The target is a TetR-like C-terminal domain-containing protein from Eubacteriales.

Target sequence: MKTDVRTRFTKKVIVEAFLSLLREKPLSKITVKEVCEIADINRSTFYKYYLDCFDLVEQLEQEALRETGEMIQAMRAQKPETVLTQMLEQVQKHAELFRLLEGQGDSDRFTQKIAMVCFQSMEQGRAGAQEQNTMPFAFVTGGAGAVIAYWMRSGMKEPPEQVARVILALCGKALQ

Starting binder: MDDFLSGFSMIFSFLFSVFLIYFFSQYNDDFFSDFDFDSLYNPFVRFYRRRRRRLRRRYRRDRD

Modelled complex:
């Protein structure tokens, strides 16, 4: 595998040019020509890495999905604070995309998606989860999601470790 | 709203959900006594891939 610093730099320049356009108009209206003009590259250079702008986004998502799988597999071997800090660091790594999602109002849907997955998992895992555990779990999932959404909406000003500590401290109190 | 960006929201919301489920299971043994990452991950990946294919078809139509 060629772990070329030039390849990583070129992709970074392309992604940055693409994201600058995405702030202005929807994905379907962005052309490869426009991205290349901003990135100061030939179209042949773009097509070396990406088929089109949709493929560019898809490759970024696939990288995020791979990183997610790795973090999930390592989760049992690490302290909860370390894991949550790493997860929030991945949000920062993709901060510009999360800002675009915030501008579309997706922060509220982010919290709702977390709640949906958590409650579906509870229903599938163990029928008859005790009623006492349902309300604290609902509080924890809603609260954690809301703190993360707030952090994203506010520009991710606090460092991830601080956000992780706040979330875990509050969740721990709610579950006592 | 531009659904083409929703994949990031799906991926990260899933990641945080798995964390919260795992964290809660460490705190309460009876809640998720048989926590299994694959039982959550595999359905999510299938759903994500189906949605991605639909979005690719829509993208092609939108560009004419």
């Amino acid at each position: 595998m060629k772990t070329d610093v030039r390849t990583r730099f070129t992709k970074k320049v392309i992604v940055e040019a693409f994201l600058s356009l995405l702030r202005e108009k929807p994905l379907s209206k962005i052309t490869v020509k426009e991205v290349c003009e901003i990135a100061d590259i030939n179209r042949s250079t773009f097509y070396k890495y990406y088929l089109d702008c949709f493929d560019l986004v898809e490759q970024l998502e696939q990288e995020a999905l791979r990183e997610t799988g790795e973090m999930i597999q390592a989760m049992r071997a690490q302290k909860p604070e370390t894991v949550l800090t790493q997860m929030l660091e991945q949000v920062q790594k993709h901060a510009e995309l999360f800002r675009l999602l915030e501008g579309q109002g997706d922060s509220d849907r982010f919290t709702q998606k977390i709640a949906m997955v958590c409650f579906q998992s509870m229903e599938q895992g163990r029928a008859g989860a005790q009623e006492q555990n349902t309300m604290p779990f609902a509080f924890v999932t809603g609260g954690a999601g809301a703190v993360i959404a707030y952090w994203m909406r506010s520009g991710m000003k606090e460092p991830p470790e601080q956000v992780a500590r706040v979330i875990l401290a509050l969740c721990g109190k709610a579950l006592q | 709203m531009d659904d083409f960006l929703s994949g990031f929201s799906m991926i990260f919301s899933f990641l945080f959900s798995v964390f919260l489920i795992y964290f809660f299971s460490q705190y309460n043994d009876d809640f998720f006594s048989d926590f299994d990452f694959d039982s959550l991950y595999n359905p999510f990946v299938r759903f994500y891939r189906r949605r991605r294919r639909r979005l690719r078809r829509r993208y092609r139509r939108d560009r004419d």

Every structure and binding effect described here was predicted by a model, and none was measured in an experiment.

## Mutant 1: positions 19 and 37

Phe19Tyr + Phe37Lys gave what was predicted to be a far poorer binder than the starting design, which remained the incumbent. The model could no longer place the binder reliably. In its first helix, Phe19 had sat among the target's Met75, Pro80, Val83, Leu84, Met87 and Leu168, while Phe37, in its second helix, had rested on the target's Ile72 and Arg76. Both swaps added polarity to a hydrophobic contact, so either could have been responsible.

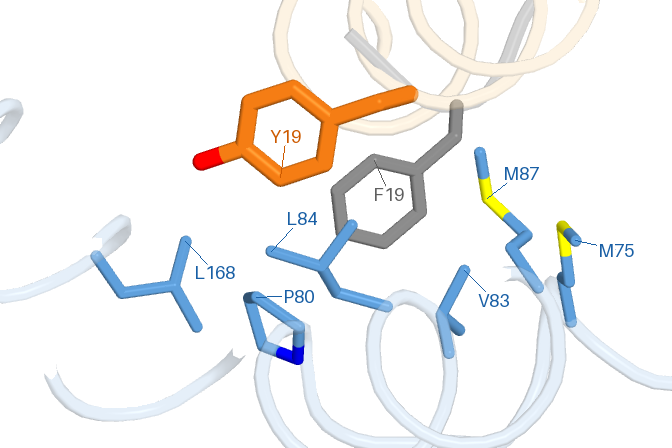
Phe19Tyr near the target's Met75, Pro80, Val83, Leu84, Met87 and Leu168, with the old side chain gray, the new one orange and target residues blue. The close-ups each come from a single predicted structure, whose polar contacts are dashed; the text follows the consensus of the predictions, so the two can differ.

## Mutant 2: positions 2 and 16

The model suggested that Asp2Asn + Phe16Leu left affinity about where it was, and the incumbent stayed. In the binder's opening loop, Asn2 hydrogen-bonded to the target backbone at Leu100 instead of Leu27. Leu16, in the first helix, kept the target's Met87 and Ile148 but lost Leu84, Leu88, Val91 and Phe110. The binder's Phe12 also reached the target's Met87 and Ile148, perhaps compensating for the smaller side chain.

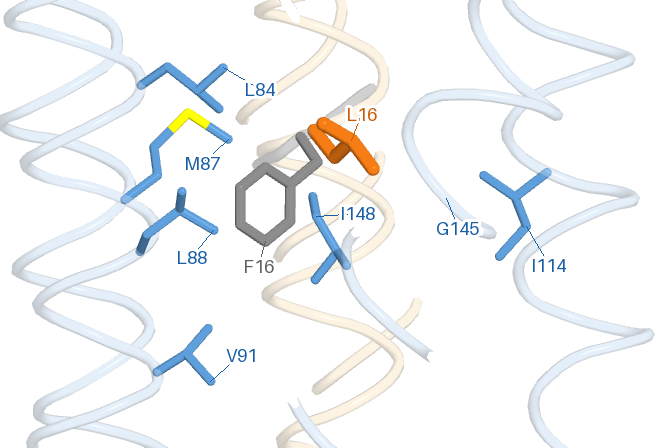
Phe16Leu with the target's Leu84, Met87, Leu88, Val91 and Ile148.

## Mutant 3: positions 11 and 59

Once Ile11Thr + Tyr59Phe was made, the predicted interaction was severely undermined, with no dependable binding arrangement left. Ile11, in the first helix, had touched the target's Glu61, Ala64 and Leu65. Tyr59, late in the second, had lain against the target's Leu27, Ser28 and Phe54. Threonine offers less hydrophobic surface and favors helices less, a plausible cost, but the removal of the tyrosine hydroxyl could not be cleared of blame.

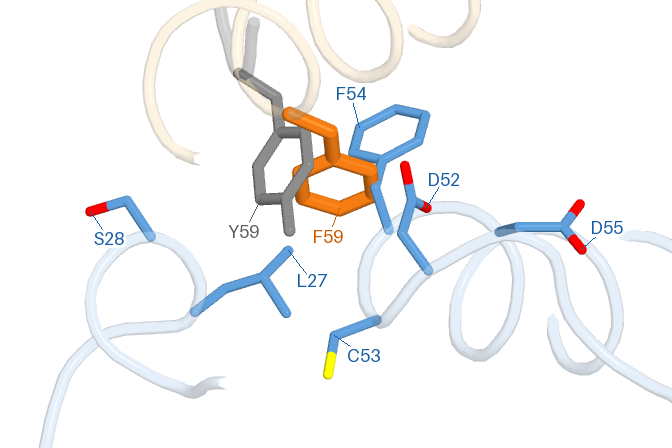
Tyr59Phe, laid onto the earlier design's pose, with the target's Leu27, Ser28 and Phe54.

## Mutant 4: positions 2 and 13

Asp2Pro + Ser13Ile was predicted to be a poorer binder than the incumbent. Proline, which has no hydrogen to donate and no polar side chain, lost the bond to the target's Leu27 backbone. Ile13, in the first helix, kept the target's Phe110 and traded Lys113 for Ile114. The binder shifted, and its Ser9 and Ser17 lost hydrogen bonds to the target's Lys113 and Ile114 backbone, respectively. That movement may have mattered more than either local change.

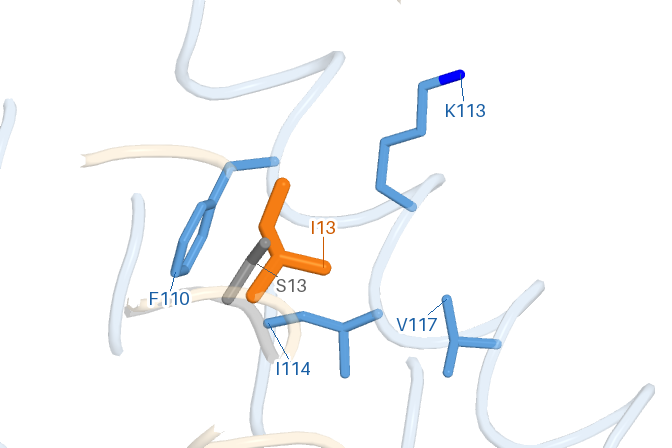
Ser13Ile with the target's Phe110, Lys113 and Ile114.

## Mutant 5: positions 19 and 62

According to the model, Phe19Ile + Asp62Ser left affinity essentially unchanged, so it was not kept. Ile19 held on to the target's Val83, Leu84 and Met87 but no longer reached Met75, Pro80 or Leu168. Near the binder's far end, position 62 only grazed the target's Ser28, before and after. The pocket around position 19 apparently accepted a smaller hydrophobic side chain.

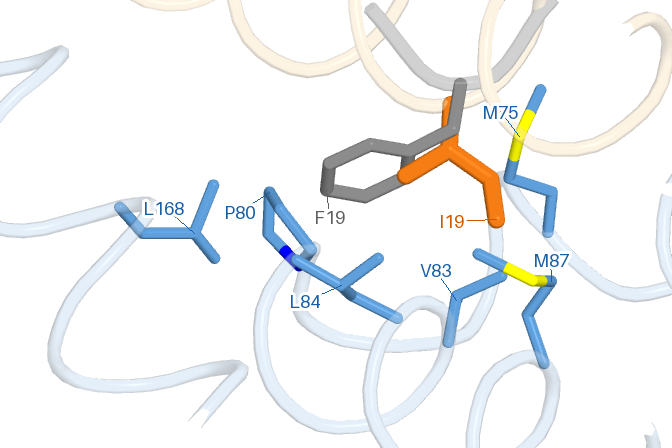
Phe19Ile with the target's Met75, Pro80, Val83, Leu84, Met87 and Leu168.

## Mutant 6: positions 12 and 16

With Phe12Tyr + Phe16Leu, the predicted interaction was preserved, and the incumbent stood. Tyr12, in the first helix, still touched the target's Gln90, Val91 and His94, adding hydrogen bonds to His94 and the Gln90 backbone while losing Ala64 and Phe98. Leu16 again made do with a smaller patch of target: Met87, Phe110 and Ile148. The new hydroxyl found partners, but these may merely have offset the lost packing.

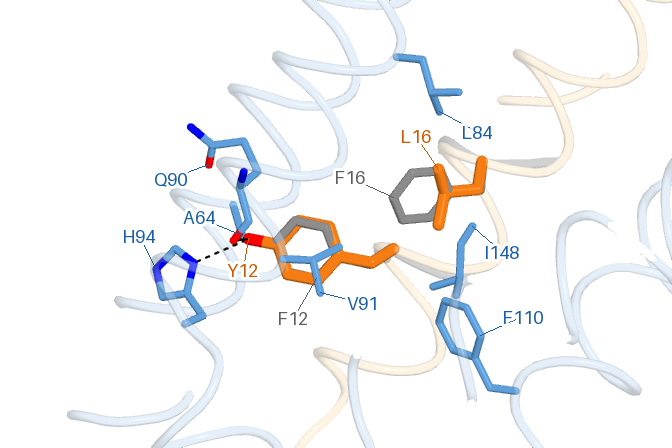
Phe12Tyr + Phe16Leu with the target's Ala64, Gln90, Val91, His94, Phe110 and Ile148.

## Mutant 7: positions 31 and 44

Phe31Tyr + Phe44Ile was expected to be a much poorer binder than the incumbent. In the loop between the binder's helices, Tyr31 gained a hydrogen bond to the target's Asn133 but gave up Met122 and Phe137. In the second helix, position 44 left the target's Leu65 for Ile114 and Val117. Lost aromatic packing may have contributed, although the contacts did not fully explain so large a drop.

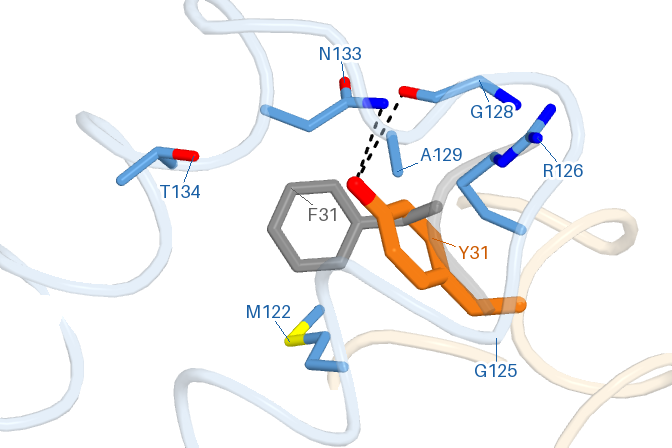
Phe31Tyr with the target's Met122, Arg126 and Asn133.

## Mutant 8: positions 37 and 52

The model suggested that Phe37Leu + Arg52Lys raised affinity, and this mutant became the incumbent. Leu37 stayed on the target's Arg76 and let go of Ile72. Further along the second helix, Lys52 moved the salt bridge from the target's Glu58 to Glu61, still touching Glu58 and now also Phe54. Lysine's hydrocarbon stem and charged tip seemed suited to this mixed aromatic and acidic surface, though neither swap could be credited alone.

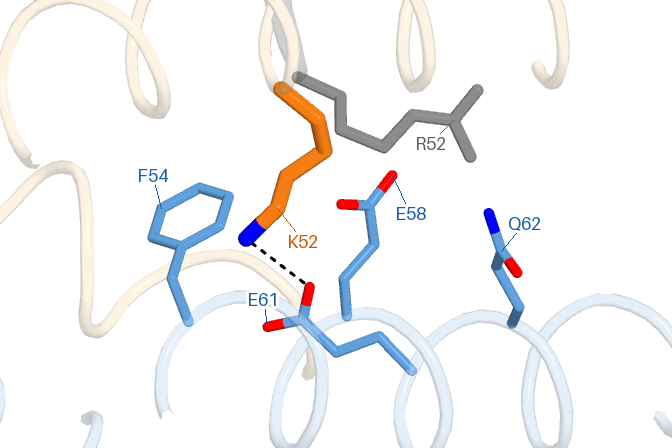
Arg52Lys with the target's Phe54, Glu58 and Glu61.

## Mutant 9: positions 4 and 20

After Phe4Tyr + Leu20Arg, the modelled interaction held steady, and the pair was dropped. Tyr4, in the opening loop, settled against the target's Leu27, which Phe4 had only brushed. Arg20, in the first helix, kept the target's Cys118 and Thr141, lost Ala144, reached Ser121 and Met122, and hydrogen-bonded to the Cys118 backbone. Its long stem presumably stood in for leucine while its tip found a polar partner.

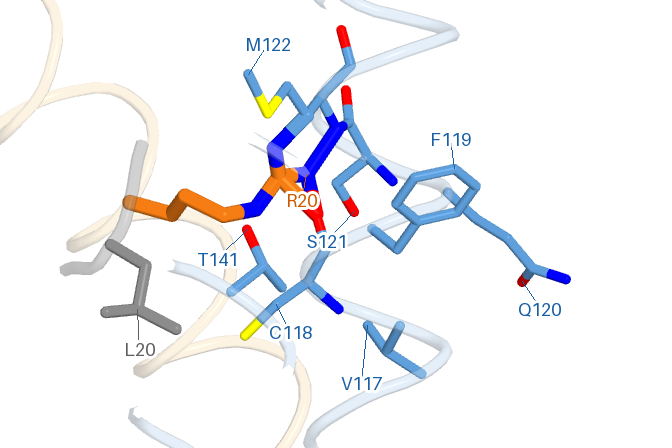
Leu20Arg with the target's Cys118, Ser121, Met122 and Thr141.

## Mutant 10: positions 37 and 63

Leu37Lys + Arg63Tyr was modelled as a poorer binder than the incumbent. Lys37 left the target's Arg76 for Ile72 and Gln73. At the binder's tail, Arg63 had lightly touched the target's Ser28 and Asp52, whereas Tyr63 found no lasting partner. Both mutants with lysine at 37 had now fared badly, which suggested repulsion from the target's Arg76, though each carried a second swap.

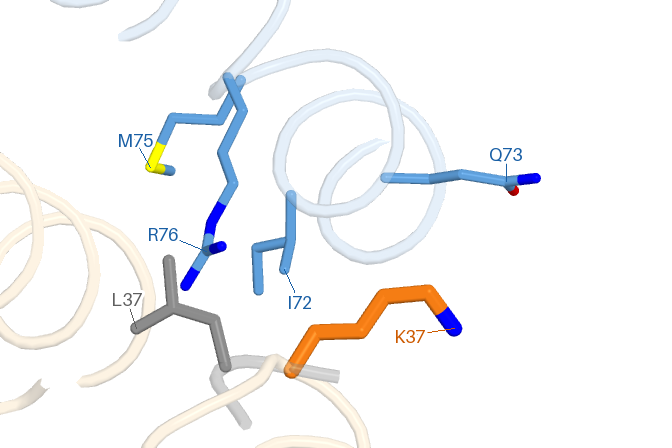
Leu37Lys with the target's Ile72, Gln73 and Arg76.

## Mutant 11: positions 5 and 22

The model put Leu5Tyr + Tyr22Gln at the same affinity as the incumbent, which stayed. In the opening loop, Leu5 had lacked a consistent partner, while Tyr5 lay against the target's Leu27, Ser28 and Phe54. Gln22, in the first helix, kept the target's Met75 and replaced packing against Arg76 with a hydrogen bond to it. A ring gained and a ring lost may have cancelled out.

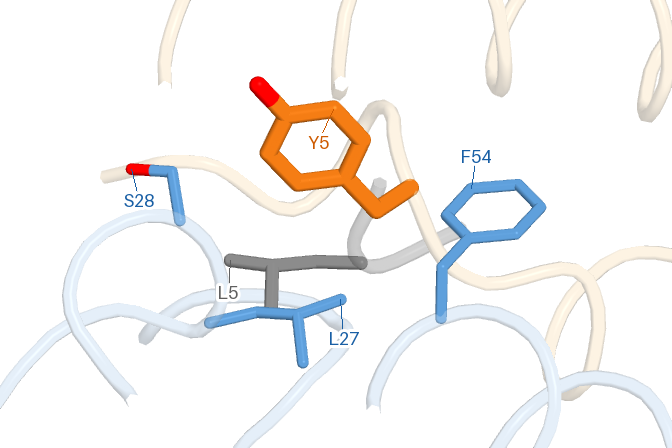
Leu5Tyr, with the old binder laid onto the new pose, beside the target's Leu27, Ser28 and Phe54.

## Mutant 12: positions 17 and 48

Once Ser17Trp + Tyr48Arg was made, the predicted interaction was drastically weakened, and no trustworthy pose emerged. Ser17, in the first helix, had touched the target's Val117 and hydrogen-bonded to the Ile114 backbone. Tyr48, in the second, had rested on the target's Leu65 and Glu61 and hydrogen-bonded to the latter. Tryptophan may have been too bulky, or arginine a poor substitute for the ring, despite the nearby acid.

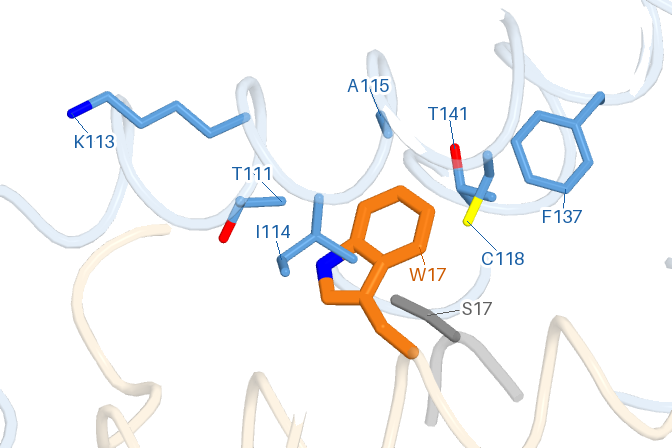
Ser17Trp with the target's Ile114, Ala115 and Cys118.

## Mutant 13: positions 56 and 59

Arg56Ala + Tyr59His was predicted to bind far less well than the incumbent, and its placement was again uncertain. Arg56, in the second helix, had formed salt bridges with the target's Asp52 and Glu58 and leaned on Phe54, a role alanine cannot fill. Histidine offered a smaller, more polar ring to the target's Leu27, Ser28 and Phe54. Both replacements of Tyr59 had now accompanied a large loss, but neither was tested alone.

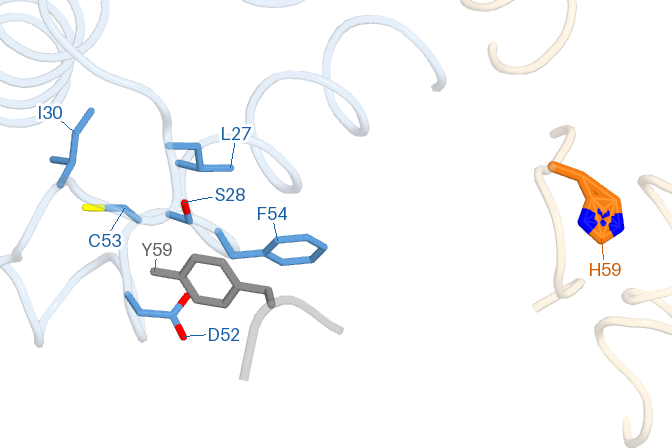
Tyr59His, laid onto the earlier design's pose, with the target's Leu27, Ser28 and Phe54.

## Mutant 14: positions 13 and 23

In the model, Ser13Ile + Phe23Leu left affinity where it was, and the incumbent remained. Ile13 added the target's Ile114 to Phe110 and Lys113. Leu23, late in the first helix, kept the target's Pro80, Leu168 and Cys171, losing only Leu175. Isoleucine at 13 was thus tolerable here, hinting that Pro2, or the combination, had caused the loss in mutant 4.

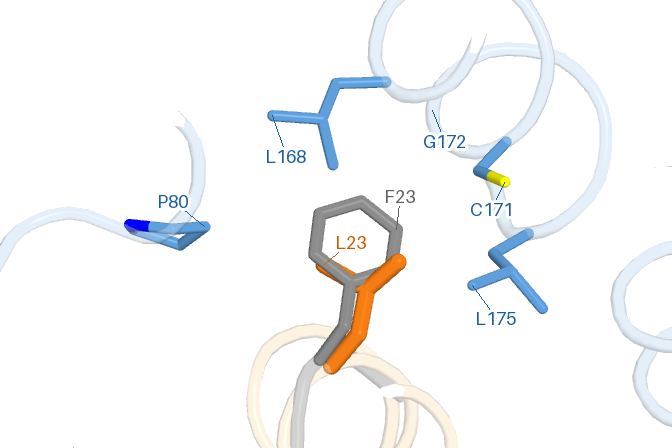
Phe23Leu with the target's Pro80, Leu168, Cys171 and Leu175.

## Mutant 15: positions 17 and 20

With Ser17Glu + Leu20Phe, the computed interaction matched that of the incumbent, which kept its place. Glu17 still touched the target's Val117 but lost the hydrogen bond to the Ile114 backbone. Phe20 kept the target's Thr141 and Ala144 and exchanged Cys118 for Ile114. Serine's hydrogen bond appeared dispensable, and position 20 seemed to accept varied side chains with ample hydrocarbon surface.

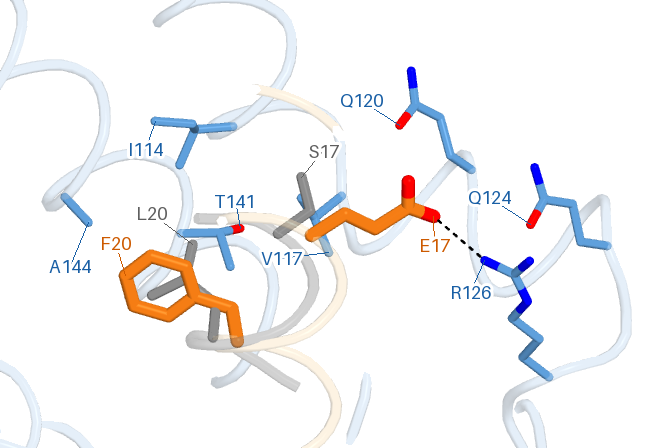
Ser17Glu + Leu20Phe with the target's Ile114, Val117, Thr141 and Ala144.

## Mutant 16: positions 19 and 32

Phe19Tyr + Phe32Ile was expected to be on par with the incumbent and was not adopted. Tyr19 kept the target's Pro80, Val83, Leu84 and Met87, lost Met75 and Leu168, and hydrogen-bonded to the Pro80 backbone. In the connecting loop, Ile32 fell away from the target's Met122 and Phe137. Since the pocket could accommodate a hydroxyl here, Lys37 became the likelier cause of the loss in mutant 1.

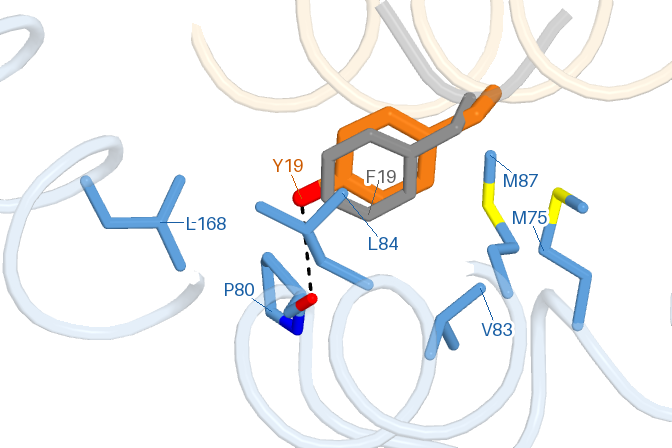
Phe19Tyr with the target's Met75, Pro80, Val83, Leu84, Met87 and Leu168.

## Mutant 17: positions 5 and 16

The model suggested that Leu5Phe + Phe16Met made no real difference to affinity, so the incumbent held. Phe5 gave the opening loop a contact with the target's Lys113. Met16 kept the target's Leu84, Met87 and Ile148, gained Ile114, and lost Leu88, Val91 and Phe110. Together with the leucine mutants, this implied that the site needed hydrophobic bulk but not necessarily a ring.

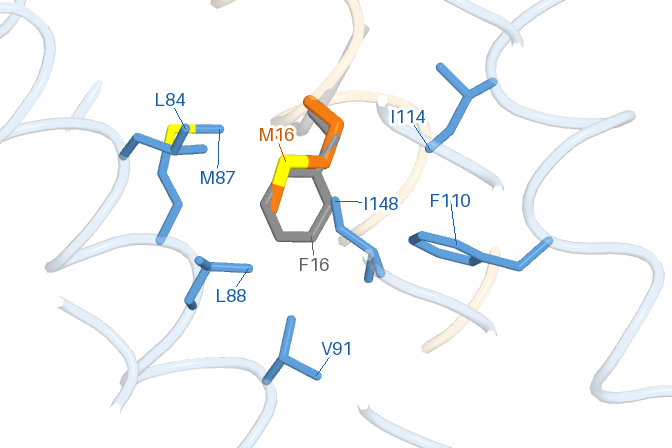
Phe16Met with the target's Leu84, Met87, Ile114 and Ile148.

## Mutant 18: positions 17 and 51

Once Ser17His + Arg51Trp was made, the predicted interaction was strengthened, and this mutant took over as the incumbent. His17 left the target's Ile114 and Val117 to lie against Ala115 and Cys118. In the second helix, Arg51 had lacked a stable partner, whereas Trp51 met the target's Phe110. The binder's Phe14 also reached the target's Cys118. Fuller coverage of this largely hydrophobic stretch plausibly explained the gain, though the two swaps were not separated.

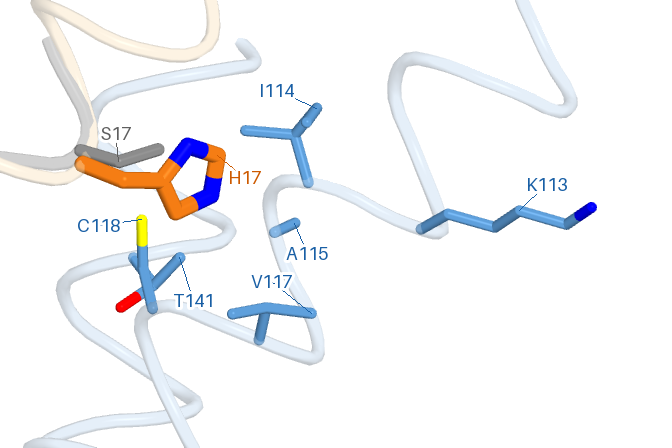
Ser17His with the target's Ile114, Ala115, Val117 and Cys118.

## The resulting design

The best design overall carried Ser17His + Phe37Leu + Arg51Trp + Arg52Lys. It was predicted to bind better than the starting design, with a confidently modelled interface.

Final binder: MDDFLSGFSMIFSFLFHVFLIYFFSQYNDDFFSDFDLDSLYNPFVRFYRRWKRRLRRRYRRDRD

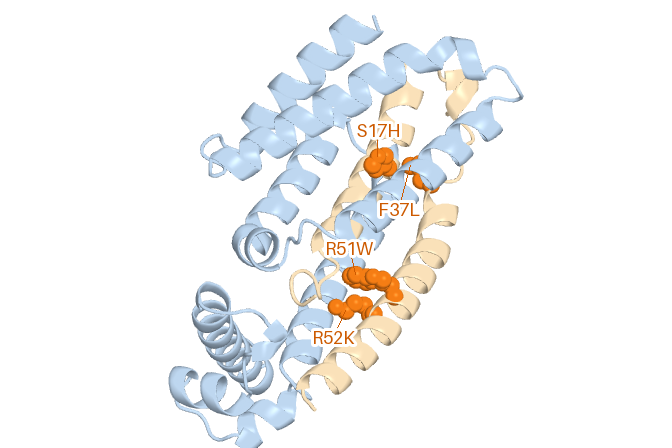
The whole final complex, with the target pale blue, the binder pale orange and the side chains that differ from the start as orange spheres.

The predictions favored a broadly hydrophobic first helix. The binder's Phe8, Phe12, Leu15, Phe16, Phe19 and Phe23 covered a surface running from the target's Leu60 and Phe98, past Met87 and Ile148, to Leu168 and Leu175. Smaller hydrophobic residues were tolerated at 16, 19 and 23, and tyrosine at 12 and 19, where its hydroxyl found partners. None of those mutants brought a predicted gain.

In the second helix, the predictions favored leucine at 37 beside the target's Arg76, tyrosine at 48 by its Glu61 and Leu65, and positive charges at 52 and 56 facing its Glu61 and Glu58, with Tyr59 against its Phe54. They also favored histidine at 17 paired with tryptophan at 51, covering the target's Ala115, Cys118 and Phe110.

The predictions argued against lysine at 37 and against replacing Tyr59. They also cast doubt on proline at 2, threonine at 11, tryptophan at 17, tyrosine at 63, and changes to the binder's Phe31, Phe44, Tyr48 or Arg56. Because every swap came with a partner, these warnings applied most firmly to the pairs actually tried.